# Nanobody substitutions against a bacterial DUF1499 protein

The target is a bacterial DUF1499 domain-containing protein, and the sequence used may be just one domain of it.

Target sequence: MGCSEKVMGQNDNTDWSLAPCGTKPNCVSSQSTSERHKIEPFRLDGSGQASIQKIGAIIAALPRTTITQSEDLYLRAEFKSRLFGFVDDVEFLADEEGGSLHVRSASRLGYSDFGANRRRVEKIRHLYEK

Starting nanobody: QVQLQESGGGLVQAGGSLRLSCAASGSIYIIYVMGWYRQAPGKEREFVAGIDRSGGFNYADSVKGRFTISRDNAKNTVYLQMNSLKPEDTAVYYCAVLAIPPGGSPSDIDEDNPYWGQGTQVTVSS

Numbering is sequential along each chain. The target's site includes a hydrophobic patch (L83, F84, F86), a loop (G110 to F114), a charged helix (R118 to H126) and R64. The 126-residue nanobody meets it with all three CDR loops and some framework residues.

All structures and binding outcomes here are computed, and only experiments could confirm them. Each design is built on the best design so far and compared with it.

## 1. S107I/I109V

S107I/I109V, in CDR3, ranks higher than the start. Binder S107 only grazed target R119, whereas isoleucine rests against R118, R119 and E122. Binder V109 also settles against R119. These charged residues have aliphatic stems, which plausibly suit hydrophobic partners. Both substitutions carry forward, though their contributions cannot be separated.

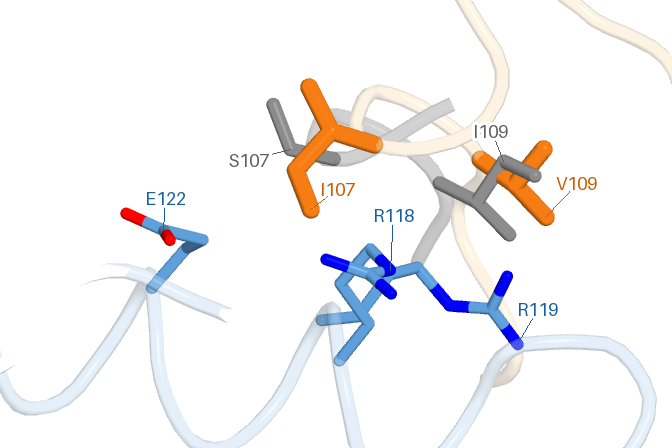
S107I/I109V beside target R118, R119 and E122, with old side chains gray, new ones orange and target residues blue. In every panel, a dashed line is a polar contact in that particular model; only those that persist from model to model count as bonds in the text.

## 2. G50M/N58M/P106E/E111Y

With G50M/N58M/P106E/E111Y, the nanobody is far less likely to bind, by the model, and has no reliable pose. In CDR2, binder N58 had touched target F86, G110 and F114 while hydrogen bonding to the S112 backbone. In CDR3, binder E111 had a salt bridge to target R119. Methionine lacks that amide and tyrosine that charge, so either loss could matter.

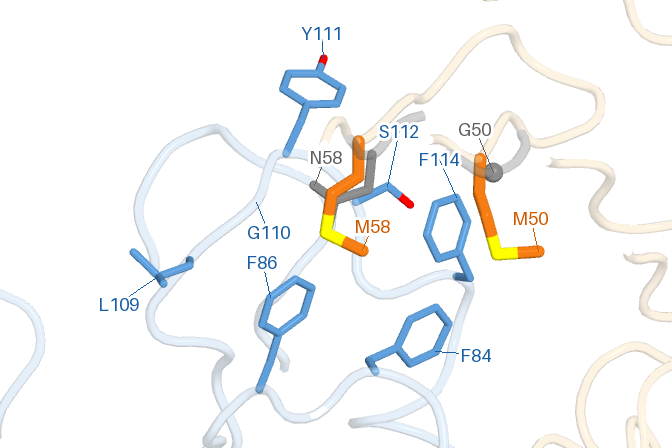
N58M and G50M near target F86, S112 and F114.

## 3. Y32W/F57N/N58I/V109I

Y32W/F57N/N58I/V109I ranks far lower, with no trustworthy placement. Binder F57 had lain against target Y111, and asparagine offers no ring in return. Isoleucine at 58 cannot make a side-chain hydrogen bond. Together they may loosen CDR2 from the target loop, though the other two substitutions could contribute.

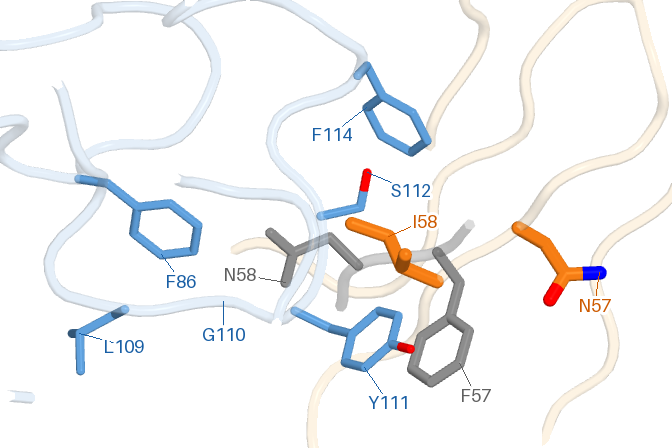
N58I and F57N beside target F86, Y111, S112 and F114.

## 4. G50E/I51R/D52E/E111D

G50E/I51R/D52E/E111D ranks lower. Both new CDR2 glutamates reach target F114, binder R51 finds no stable partner, and binder D111 keeps the bridge to target R119. Binder Y32 gains a hydrogen bond to the target F114 backbone. However, binder F57 loses target Y111 and its backbone pairing with S112, and framework Y37 loses its hydrogen bond to target L83. Those losses appear to outweigh the gains.

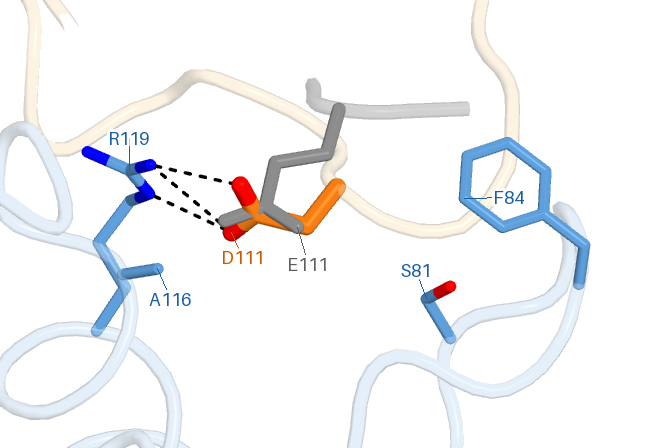
E111D near target F84, A116 and R119.

## 5. E111H/P114W

By the model, E111H/P114W is much less likely to bind, and its pose is unresolved. Histidine removes the negative charge that faced target R119. Tryptophan puts a bulky ring where the compact binder P114 touched target L83, and may also reshape CDR3. Either could explain the drop.

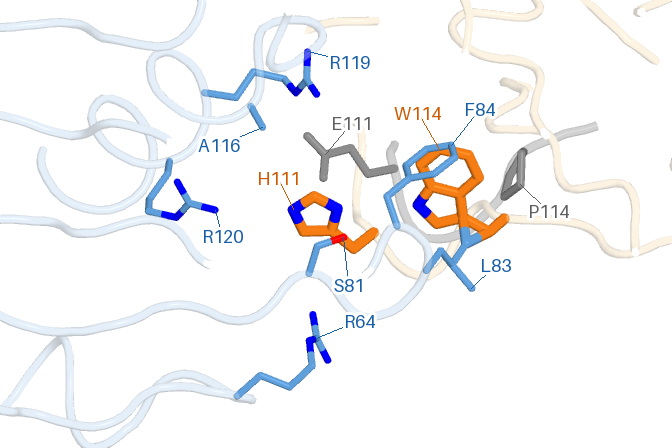
E111H and P114W near target L83, F84 and R119.

## 6. V33M/E111D

V33M/E111D ranks lower. In CDR1, methionine contacts target F114 just as valine did. Aspartate retains the salt bridge to target R119 but loses glutamate's packing against it. The shorter acid may fit less well, but the contacts change too little to settle the cause.

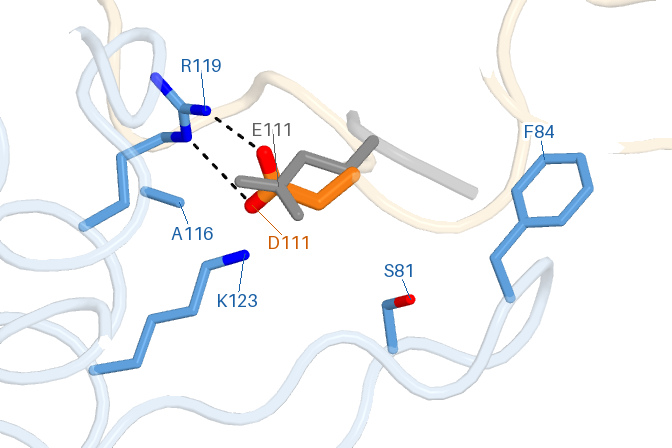
E111D beside target A116, R119 and K123.

## 7. N58V/L98P

N58V/L98P falls far lower in the ranking and yields no dependable complex. Valine cannot reproduce binder N58's hydrogen bond to target S112. Proline replaces a leucine that touched target L83, and could distort the base of CDR3, so position 58 cannot take sole blame.

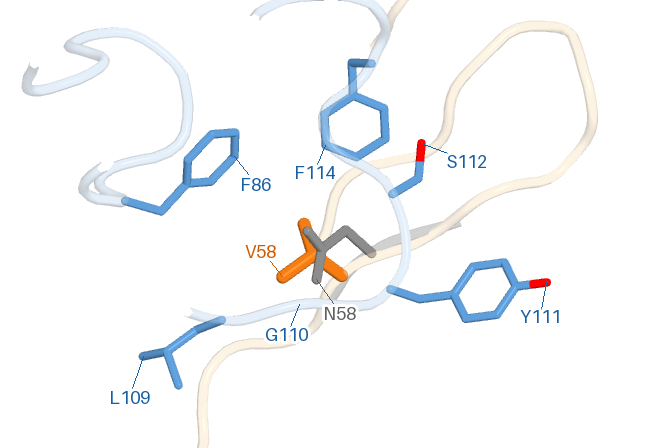
N58V facing target F86, G110, S112 and F114.

## 8. Y32Q/V33M/F57Y/P106L

Y32Q/V33M/F57Y/P106L is more likely to bind, by the model. Binder Y32 only brushed the target, but glutamine lies against target R119 and hydrogen bonds to it. Binder M33 now spans target F84 and F114, and binder L106 covers R118 and R119, where proline made little contact. Binder Y57 preserves the packing on target Y111 and the backbone bond to S112.

Elsewhere, binder D52 gains contact with target F114 and a hydrogen bond to S112. Binder I107 shifts from the two arginines toward target K123, and binder L98 leaves target L83. V33M also appeared in lower-ranked design 6, so it does not guarantee a gain. All four substitutions carry forward in the new best design so far.

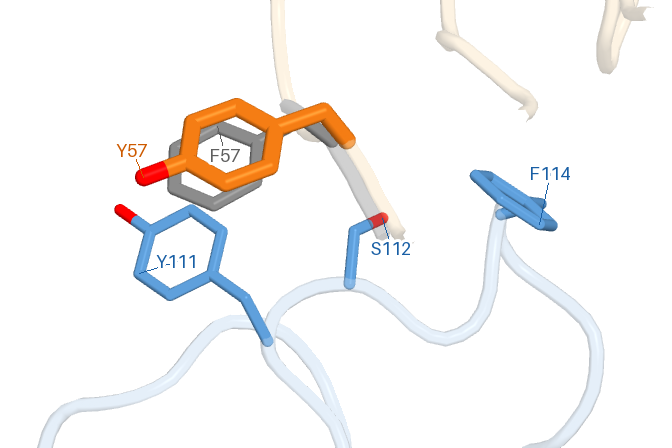
F57Y alongside target Y111, S112 and F114.

## 9. Q32Y/I51W/G56N/P114V

Q32Y/I51W/G56N/P114V ranks much lower and cannot be placed reliably. Restoring tyrosine removes the binder amide that bonded to target R119, and valine replaces the proline against target L83. Binder positions 51 and 56 had little target contact, so any effect there may come through CDR2's shape.

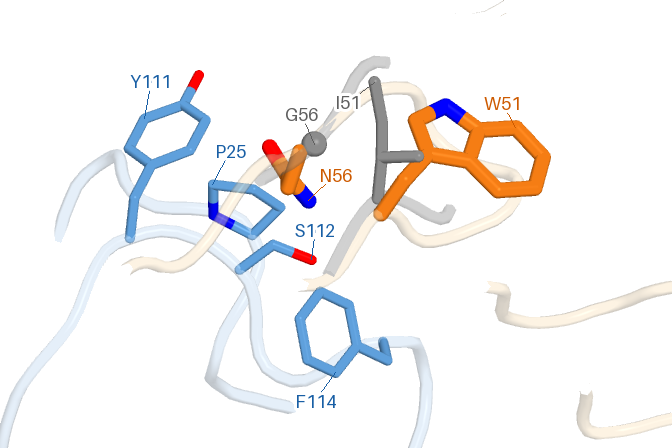
G56N and I51W overlaid on the earlier pose, near target P25, Y111, S112 and F114.

## 10. M33F/G50W/Y57Q/E111D

For M33F/G50W/Y57Q/E111D, modelled binding is far less likely, and no convincing pose emerges. Binder M33 and G50 both sat by target F114, where two large rings could cause crowding. Glutamine also removes the binder ring facing target Y111, while aspartate shortens the acid facing R119.

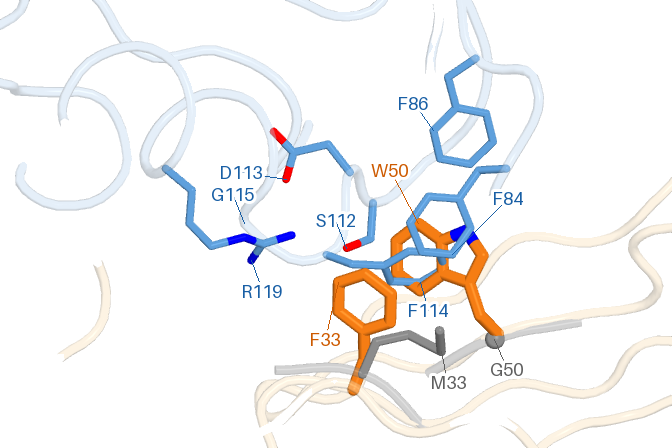
M33F and G50W overlaid on the earlier pose, near target F84, F86 and F114.

## 11. Q32L/N58H/L106W/E111Q

Q32L/N58H/L106W/E111Q ranks far lower. Binder H58 keeps asparagine's packing but loses the hydrogen bond to target S112. Binder L32 loses the bond to target R119, and binder Q111 trades that arginine's salt bridge for a hydrogen bond. Binder W106 extends to target E122 and binder Q111 to F84 and A116, yet the added packing apparently cannot replace the polar interactions.

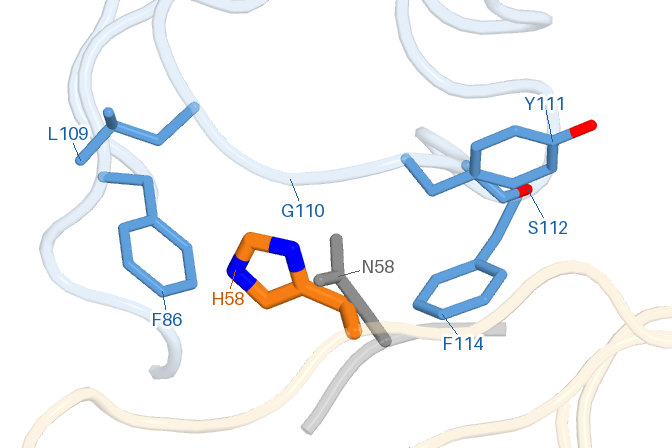
N58H beside target F86, G110, S112 and F114.

## 12. G56D/P114A

The model makes G56D/P114A much less likely to bind. Binder A114 still touches target L83, and binder D56 reaches target P25 and Y111, which glycine at most brushed. Meanwhile, binder D52 loses target S112 and F114, and binder Q32 loses its hydrogen bond to R119. A side chain at 56 may shift CDR2 enough to disturb these contacts.

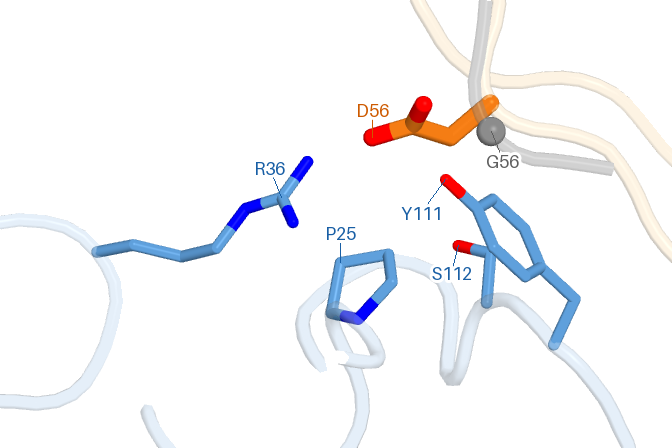
G56D near target P25, R36, Y111 and S112.

## 13. G56F/L106F

G56F/L106F also ranks far lower. Binder F56 reaches target P25 and Y111, while binder F106 covers the same arginines as leucine. Binder Q32 again loses its hydrogen bond to target R119, although binder I107 gains a backbone hydrogen bond to K123. The contacts do not fully explain so large a drop.

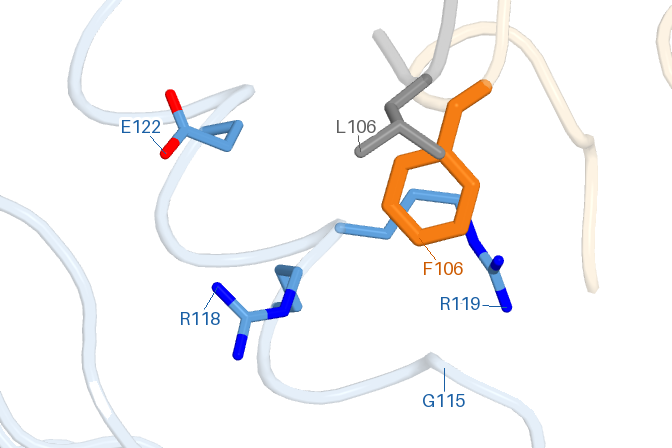
L106F against target R118, R119 and E122.

## 14. G50P/G56D/Y57W/N58K

G50P/G56D/Y57W/N58K lands much lower in the ranking. Binder P50 gains target F84 and F114, but binder D56 makes only glancing contacts. Binder W57 loses the backbone bond to target S112 and most contact with Y111. Binder K58 retains only target F86, and framework F47 loses target F114. CDR2 seems to have slipped off the target loop.

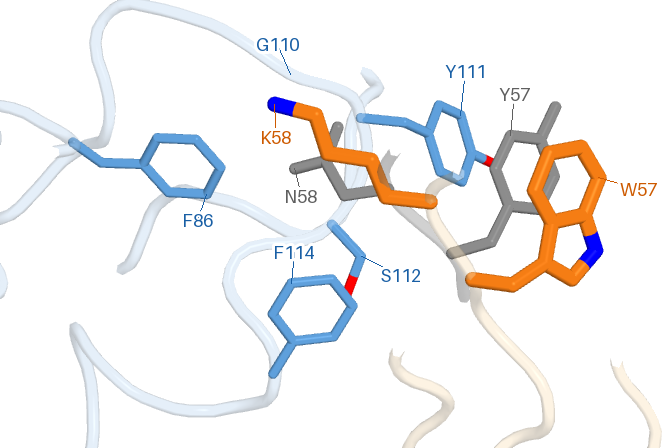
N58K and Y57W near target F86, Y111, S112 and F114.

## 15. G50V/I51L/L98K/E111K

G50V/I51L/L98K/E111K is far less likely to bind, by the model, with no credible pose. Lysine at binder position 111 would face target R119 with a like charge, and lysine at 98 replaces a leucine against hydrophobic target F84. Both are plausible penalties, as is added bulk at binder position 50.

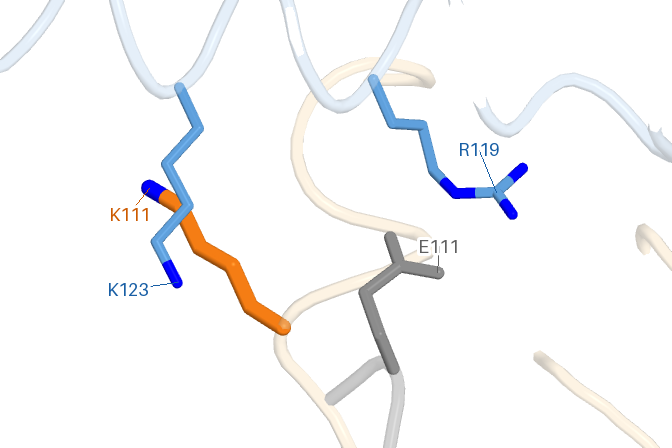
E111K overlaid on the earlier pose, beside target R119 and K123.

## What the predictions favor

Design 8 is the best overall. It carries Y32Q/V33M/F57Y/P106L/S107I/I109V, ranks far higher than the start and has a confidently predicted interface.

Final sequence: QVQLQESGGGLVQAGGSLRLSCAASGSIYIIQMMGWYRQAPGKEREFVAGIDRSGGYNYADSVKGRFTISRDNAKNTVYLQMNSLKPEDTAVYYCAVLAIPPGGSLIDVDEDNPYWGQGTQVTVSS

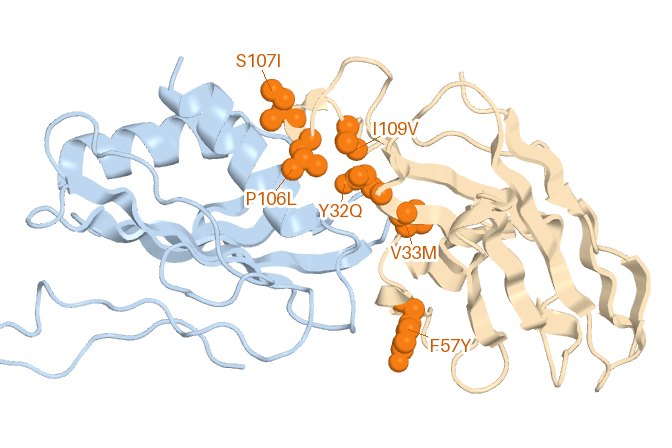
The final complex, with the target pale blue, the nanobody pale orange and side chains that differ from the start as orange spheres.

Substitutions always came in groups, so these preferences are inferences.

On the target's hydrophobic patch, the predictions favor nonpolar and aromatic cover. Binder Y37, P114 and W116 surround target L83, with Y37 also bonding to its backbone. Binder M33 and F47 span target F84 and F114, and binder L98 adds contact with F84.

At the target loop, they favor precise hydrogen bonding. Binder D52, N58 and the backbone of 57 all engage target S112, while phenylalanine or tyrosine at 57 lies against target Y111.

Along the target helix, they favor aliphatic side chains at binder positions 106, 107 and 109, with binder Q32 and E111 as polar partners for target R119. Binder D112 supplies another acid for target R64.

Avoid replacing binder N58 or E111, even with similar residues, and keep the glycines at 50 and 56. Every design that changed any of these ranked lower, including several that gained packing elsewhere.